Designing a minibinder for a MoaD/ThiS family protein

The starting design is an 88-residue minibinder, modelled with its strands lying against a MoaD/ThiS family protein from a Nitrososphaeria archaeon. Nothing here is measured: every structure and binding effect is a computational prediction.

Target: MQVLIGLLSRQDFLYGVAIIRGGLGGAYPLITVKTRYYAYLREVTGLREEEIALEEGSTVADLVEKLVKRYGEPLRRYILTEDMELRPNIAVAVNGVKVSEEPLRKTLREGDTVVILPPISGGT

Starting design: MKIFKKEKIKKIIKKNPEELGIKKDKGFDVNVDITGNYILVTIIDVNDKLDIYLFIYKDGKLYLDFGPDNEKQKKYAYKLYELLLELL

Folding the sequences together gives this model.
Amino acid sequence: MQVLIGLLSRQDFLYGVAIIRGGLGGAYPLITVKTRYYAYLREVTGLREEEIALEEGSTVADLVEKLVKRYGEPLRRYILTEDMELRPNIAVAVNGVKVSEEPLRKTLREGDTVVILPPISGGT
Amino acid sequence: MKIFKKEKIKKIIKKNPEELGIKKDKGFDVNVDITGNYILVTIIDVNDKLDIYLFIYKDGKLYLDFGPDNEKQKKYAYKLYELLLELL
């Protein structure tokens, strides 16, 4: 059967297969996660929470990258160092549980709720 | 300011853990972040489970900020709200 070679390489690449044209209609490779904002991040985003569409298999790092693109330097400098590593005192929780090791590498799933908690400041 | 100090908030929570559904003994920490008008209270147990409460203090009034539906957390948020009012 003739699978139409969609030159939608964006979707083909994202799904990891060069053949998926019909999958756009029936199998959508995106998941939806929810991000909740507290304190300073509430000011930066103006939102209590936000639904973010990600590619299936995305990590917290992919989520943060999308948020940085959307909200810019105020969000980036709060969460990440200039080397794009998570700041030491920033905590990430998924579905109410803190991710203890390498939070940026945590894989996300459809319906996950992600919370990024502010750094612990010694002087305030 | 002012009326709310993080050490007082930590103290009143640690004095009343069962009112917030916290298993006392062994294993919870309280983090309090006061930034601008926000009072963020995070309680973490030994299993890294977080309970997160956000309040806004503005114009002499304390407001409770609700997240999505969690009837258990909502109950404890009201209890914490009452405890914070005692500090006023």

The binder's third strand makes backbone hydrogen bonds, through Asp48 and Leu50, with target loop residues Lys98 and Gly96. Binder Leu40, Ile52 and Leu54 gather around target Tyr38, while the first strand rests on target Pro118 and Ile120. From a loop, binder Asp65 forms salt bridges with target Arg42 and Arg48.

All changes are to the binder. Each design is built on and compared with the baseline, the best design so far.

1. Would changing asparagine 31 to serine, tyrosine 38 to tryptophan, leucine 40 to isoleucine and lysine 49 to glycine disrupt binding? Prediction: yes, severely. No reliable binding position emerges. In the baseline, binder Tyr38 lies against target Ala39, Arg42 and Glu43, and Leu40 against target Tyr38 and Pro118. A larger ring or different branching may fit poorly there, and glycine may loosen the third strand. The starting design stays.

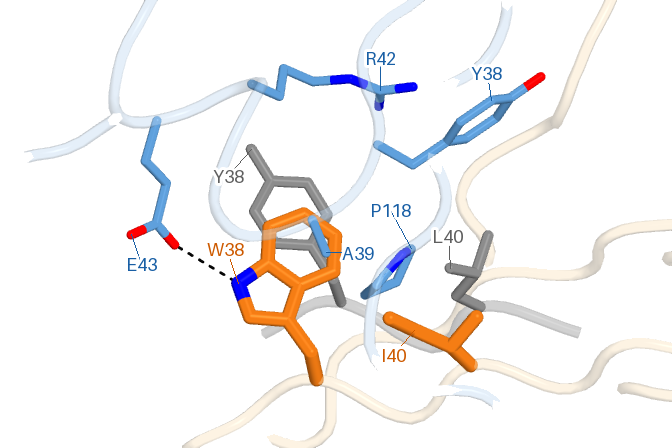
Tyrosine 38 to tryptophan and leucine 40 to isoleucine near target Tyr38, Ala39, Arg42, Glu43 and Pro118, with old side chains gray, new ones orange and target residues blue. Only one of the repeated predictions is pictured each time, with dashes for its possible hydrogen bonds; the text counts only contacts that most of the models share.

2. Does changing glutamate 19 to lysine, aspartate 33 to leucine, aspartate 48 to asparagine and glycine 67 to aspartate hurt or help binding? Prediction: it helps greatly. Leu33 puts a nonpolar group against target Pro118, plausibly a better match than a charge. Asn48 keeps the contacts with target Lys98 and Ser100, and Lys19 makes no lasting contact. Asp67 gains a salt bridge with target Arg36, and binder Asp69 gains one with target Lys34, although it also nears the like-charged Glu49. No single change can be credited; all four enter the baseline.

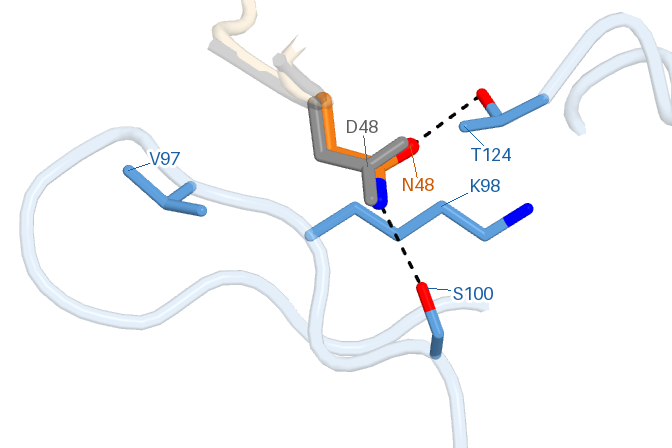
Aspartate 48 to asparagine beside target Val97, Lys98 and Ser100.

3. Is binding worse or better with leucine 33 to glutamine, asparagine 48 to glycine, tyrosine 53 to leucine and aspartate 67 to glycine? Prediction: much worse. Gly48 keeps the backbone bond to target Lys98 but loses the packing and the bond to Ser100. The salt bridges to target Arg36 and Lys34 vanish, and Gln33 returns a polar group to target Pro118. Position 53 stays out of steady contact. These losses may add up, and the baseline stands.

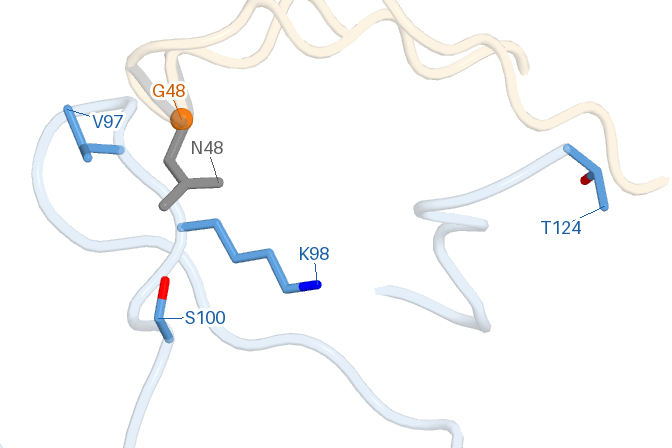
Asparagine 48 to glycine beside target Val97, Lys98 and Ser100.

4. Would changing asparagine 31 to glutamate, threonine 35 to isoleucine, tyrosine 38 to phenylalanine and asparagine 48 to glutamine disrupt binding? Prediction: yes, badly. The complex cannot be modelled with confidence. Possible causes include a new charge by target Ile120, a missing hydroxyl near target Glu43 and a side chain too long for the bond to target Ser100. None is tested separately, and none is kept.

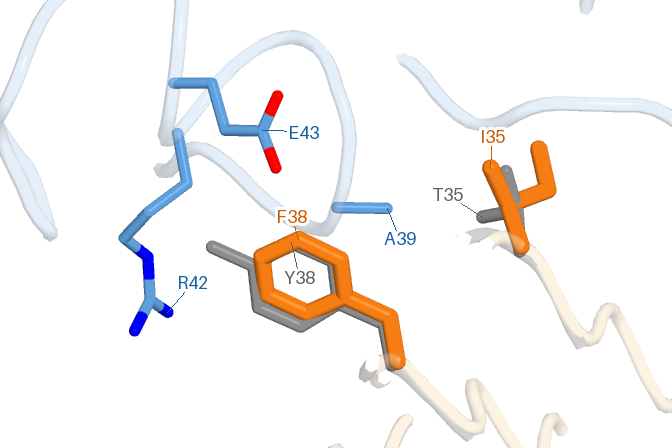
Tyrosine 38 to phenylalanine and threonine 35 to isoleucine, overlaid on the baseline pose near target Ala39, Arg42 and Glu43.

5. Does changing threonine 35 to glutamate hurt or help binding? Prediction: it helps. On the first strand, threonine only grazes target Ala39. Glutamate hydrogen-bonds to the backbone of target Tyr40 and to Tyr78, and also rests against Tyr78. Its longer reach and hydrogen-bond-accepting tip probably explain the gain. Binder Leu50 also picks up contact with target Ala93. This becomes the baseline.

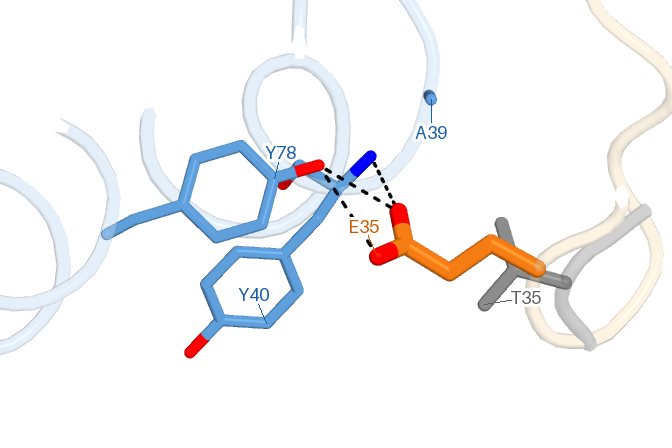
Threonine 35 to glutamate beside target Ala39, Tyr40 and Tyr78.

6. Is binding worse or better with asparagine 31 to histidine? Prediction: neither; it is about the same. Histidine keeps the contact with target Ile120 and adds a hydrogen bond to the backbone of Ser121, while binder Leu50 reaches target Leu117. A bond so near the target's chain end may be worth little. Asn31 stays.

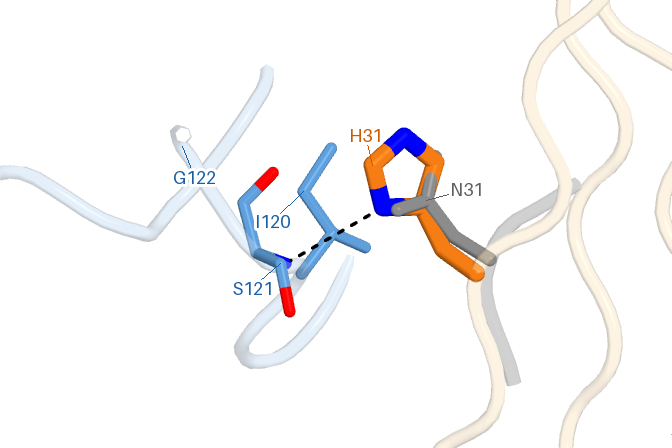
Asparagine 31 to histidine beside target Ile120, Ser121 and Gly122.

7. Would changing lysine 6 to proline, lysine 10 to glutamine, aspartate 65 to leucine and aspartate 67 to glutamate disrupt binding? Prediction: yes, severely. The binder has no dependable placement. Leucine cannot make Asp65's salt bridges with target Arg42 and Arg48, while Glu67 keeps the charge that paired with target Arg36 but extends it. Neither lysine holds the target, though replacing them could affect the binder's first helix. The baseline is retained.

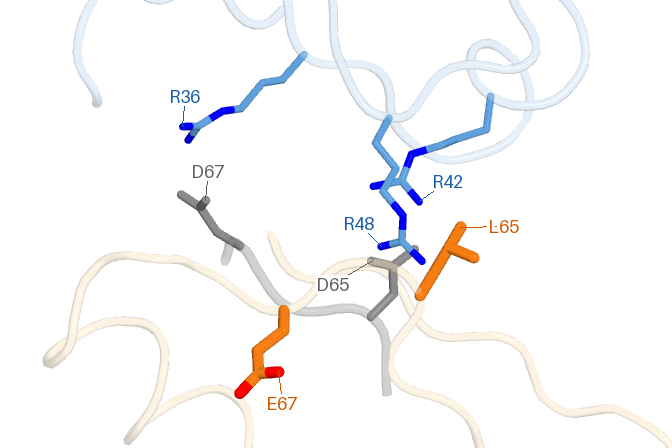
Aspartate 65 to leucine and aspartate 67 to glutamate, overlaid on the baseline pose near target Arg36, Arg42 and Arg48.

8. Does changing leucine 40 to isoleucine, lysine 49 to tyrosine, leucine 54 to valine and aspartate 65 to glutamate hurt or help binding? Prediction: it hurts greatly. Again the pose is uncertain. Both leucines touch target Tyr38 in the baseline, and side chains that branch nearer the backbone may cover that ring poorly. Glu65 preserves the charge but may misplace it between the target arginines. The cause is unresolved, and all four changes are dropped.

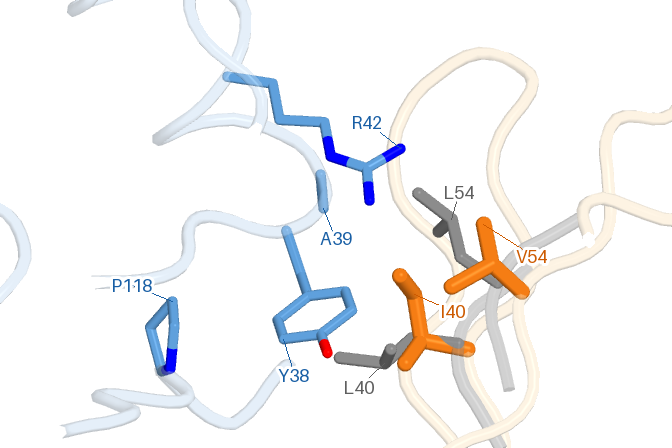
Leucine 40 to isoleucine and leucine 54 to valine near target Tyr38, Ala39, Arg42 and Pro118.

9. Is binding worse or better with lysine 49 to leucine? Prediction: much worse. Lysine only brushes target Gly96 and Val97, and leucine makes no steady contact. Yet the binder shifts: Glu35 loses its bond to target Tyr40, and Leu50 leaves target Ala93. Lys49 may help position the third strand indirectly, so its replacement could also matter in designs 1 and 8. It stays.

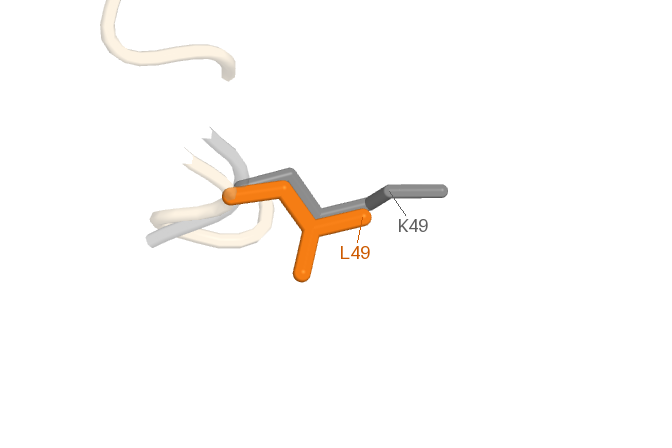
Lysine 49 to leucine, with the old binder overlaid on the new pose and no target residue near enough to show.

10. Would changing lysine 6 to leucine disrupt binding? Prediction: yes, severely. No trustworthy pose remains. This helix residue has no regular target contact in the baseline, so the contacts do not explain the result. It also means that design 7's decline cannot be pinned on Asp65. Lys6 stays.

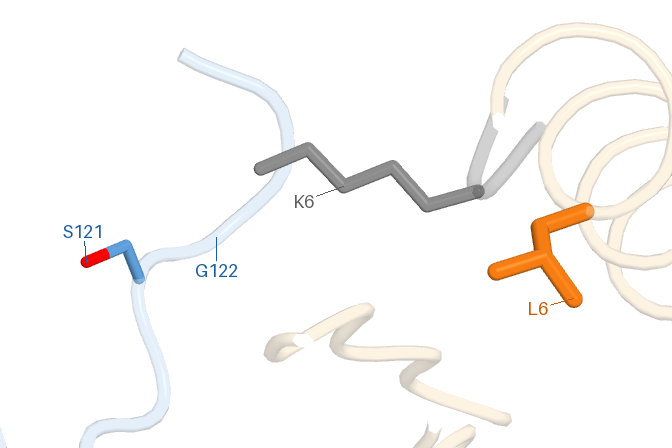
Lysine 6 to leucine, overlaid on the baseline pose with target Ser121 and Gly122.

11. Does changing tyrosine 38 to aspartate, leucine 54 to aspartate, aspartate 65 to tryptophan and aspartate 67 to tyrosine hurt or help binding? Prediction: it hurts greatly. The model finds no convincing arrangement. In the baseline, binder Tyr38 hydrogen-bonds to target Glu43, which an aspartate would probably repel. Asp54 puts charge by target Tyr38, and the new aromatic residues cannot form salt bridges with the target arginines. The baseline holds.

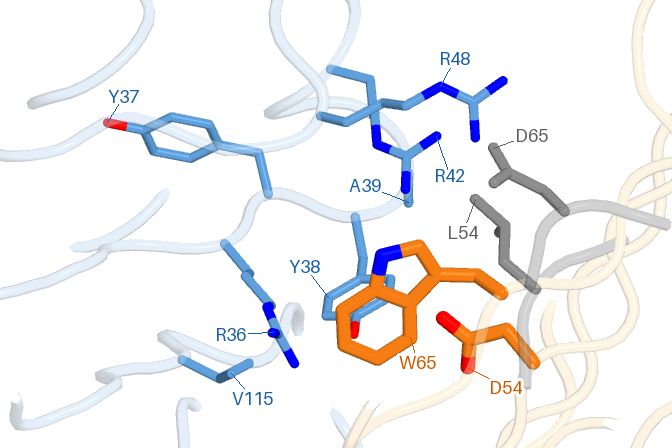
Aspartate 65 to tryptophan and leucine 54 to aspartate, overlaid on the baseline pose near target Tyr38, Ala39, Arg42 and Arg48.

12. Is binding worse or better with asparagine 31 to aspartate, leucine 33 to isoleucine, asparagine 48 to phenylalanine and leucine 50 to glutamate? Prediction: much worse. The binder's position becomes unreliable. Leu50 normally nestles against target Ala93 and Lys98, where a charge may be costly to bury, and Phe48 may crowd the adjoining backbone pairing. The changes facing target Ile120 and Pro118 could also contribute. None is carried forward.

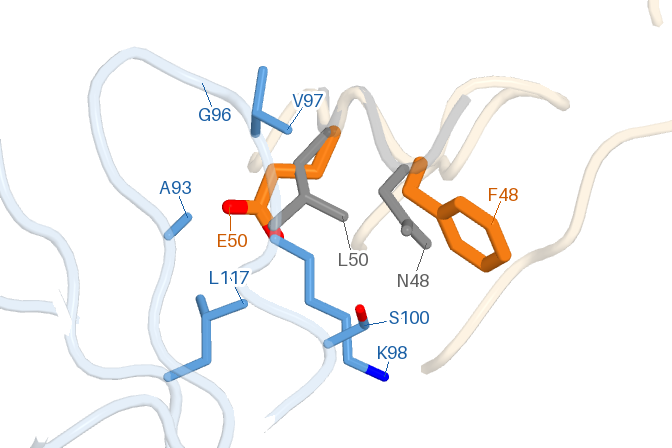
Leucine 50 to glutamate and asparagine 48 to phenylalanine, overlaid on the baseline pose near target Ala93, Gly96, Lys98 and Ser100.

13. Would changing lysine 14 to arginine, threonine 42 to valine, leucine 54 to glutamine and phenylalanine 66 to methionine disrupt binding? Prediction: no, it enhances binding. Threonine only skims target Leu117, whereas the similarly shaped but nonpolar Val42 packs against Leu117 and Ile120. Gln54 still touches target Tyr38 and adds a hydrogen bond to the backbone of Ala39. Met66 makes only glancing contacts, and Arg14 no steady ones. Binder Asp65 gains a backbone bond to target Arg42, while Asp67 loses its salt bridge with Arg36. Valine and glutamine are plausible contributors, but neither is isolated. All four join the baseline.

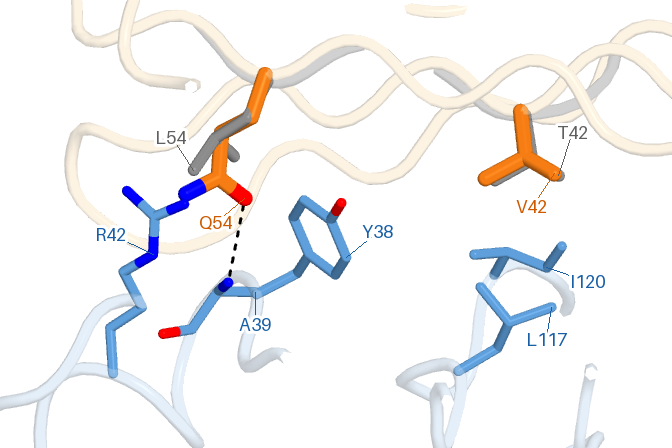
Leucine 54 to glutamine and threonine 42 to valine near target Tyr38, Ala39, Leu117 and Ile120.

14. Does changing lysine 5 to threonine hurt or help binding? Prediction: neither. This loop position has no lasting target contact before or after, and it tolerates this loss of charge despite lying next to the sensitive Lys6. The baseline is unchanged.

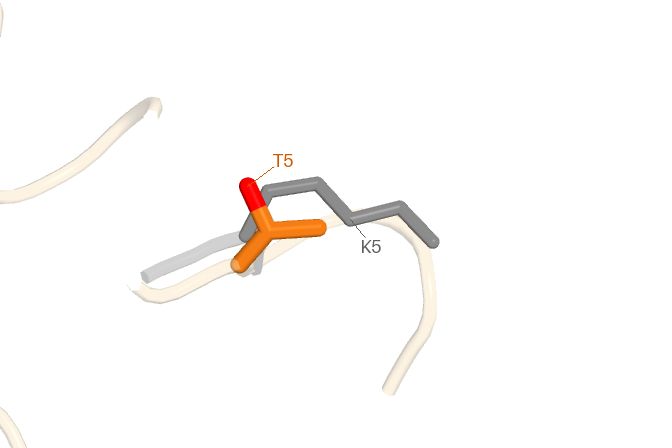
Lysine 5 to threonine, with no target residue near enough to show.

15. Is binding worse or better with isoleucine 34 to leucine? Prediction: essentially unchanged. Although its first-strand neighbours both touch the target, residue 34 does not do so consistently and probably points the other way. Ile34 is kept.

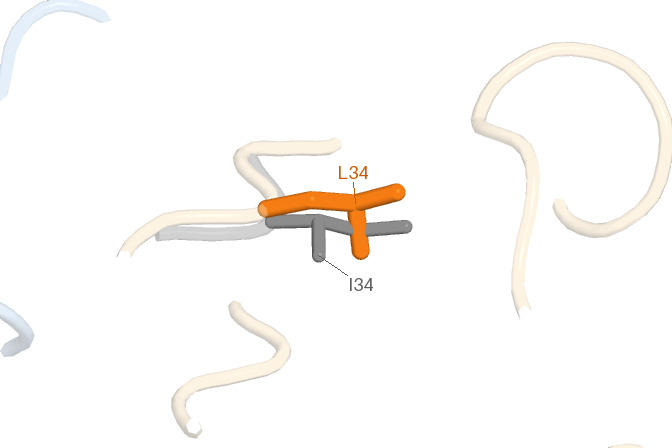
Isoleucine 34 to leucine, with no target residue close enough to appear.

16. Would changing leucine 33 to valine, valine 42 to alanine, isoleucine 52 to phenylalanine and methionine 66 to tyrosine disrupt binding? Prediction: yes, markedly. Val33 keeps its partners, but Ala42 loses target Leu117 and Ile120. The binder also loses Tyr38's bond to target Glu43 and Asp65's backbone bond to target Arg42. Phe52 adds contact with target Leu117, and Tyr66 a backbone bond to target Arg48. Binder Asp67 takes over target Arg36 from Asp69, which nears target Glu49. The losses apparently outweigh the gains, and the baseline stays.

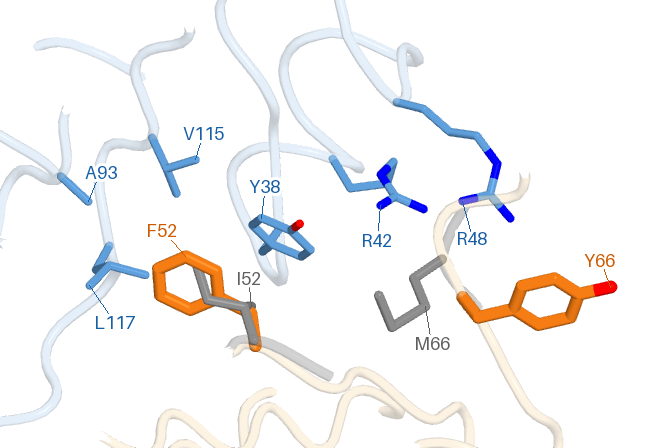
Isoleucine 52 to phenylalanine and methionine 66 to tyrosine near target Tyr38, Arg48, Val115 and Leu117.

17. Does changing lysine 6 to methionine, valine 42 to isoleucine, asparagine 48 to threonine and aspartate 65 to tryptophan hurt or help binding? Prediction: it hurts greatly. No credible pose is found. Trp65 removes the charge facing target Arg42 and Arg48, Ile42 adds bulk by target Leu117, and Thr48 may fall short of target Ser100. Replacing Lys6 could suffice by itself, as in design 10. None is adopted.

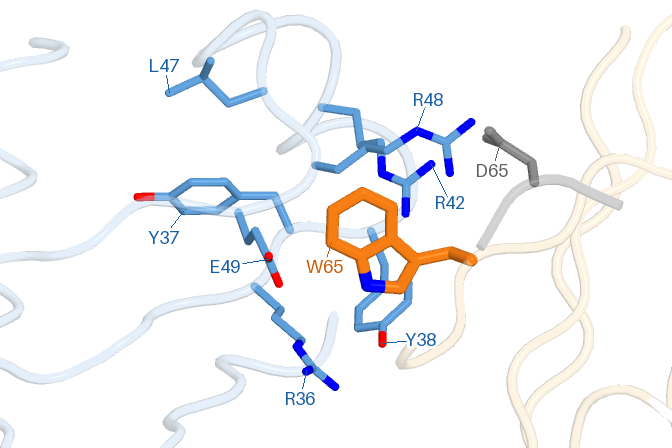
Aspartate 65 to tryptophan, overlaid on the baseline pose near target Arg36, Arg42 and Arg48.

The best overall is design 13, which also carries the changes from designs 2 and 5. Its interface is confidently modelled, and it is predicted to bind far better than the starting design.

Final design: MKIFKKEKIKKIIRKNPEKLGIKKDKGFDVNVLIEGNYILVVIIDVNNKLDIYQFIYKDGKLYLDMDPDNEKQKKYAYKLYELLLELL

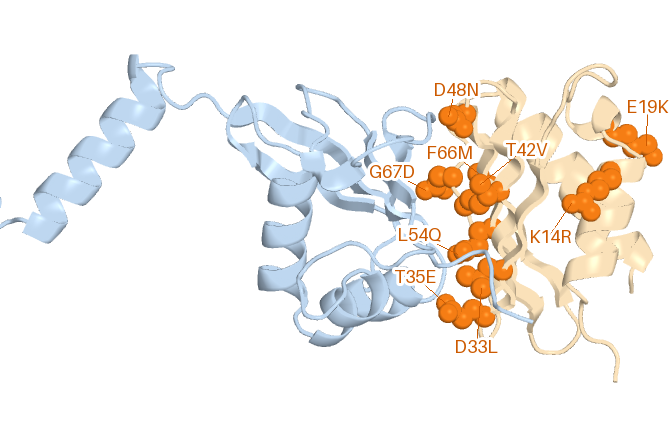
The whole final complex, with the target pale blue, the binder pale orange and side chains that differ from the start as orange spheres.

What does this target want? The predictions favor a binder strand that pairs with target Gly96 and Lys98, with a small polar side chain at binder position 48 to reach Ser100. They favor a nonpolar centre of binder Leu33, Leu40, Val42, Leu50 and Ile52, covering target Tyr38, Ala93, Val115, Leu117, Pro118 and Ile120.

Around that centre, they favor hydrogen bonds from binder Glu35 to target Tyr40 and Tyr78, from binder Tyr38 to target Glu43, and from binder Gln54 to target Ala39. Acidic loop residues suit the target's arginines, with binder Asp65 facing Arg42 and Arg48, and Asp69 facing Arg36. Of these preferences, only Glu35 is supported by a change made alone.

The predictions argue against putting charge into the nonpolar centre, shrinking Val42 or removing the charge at position 65, though that evidence comes from combined changes. They also favor keeping binder Lys6 and Lys49: leucine at either is enough to weaken predicted binding sharply, despite little or no direct contact with the target.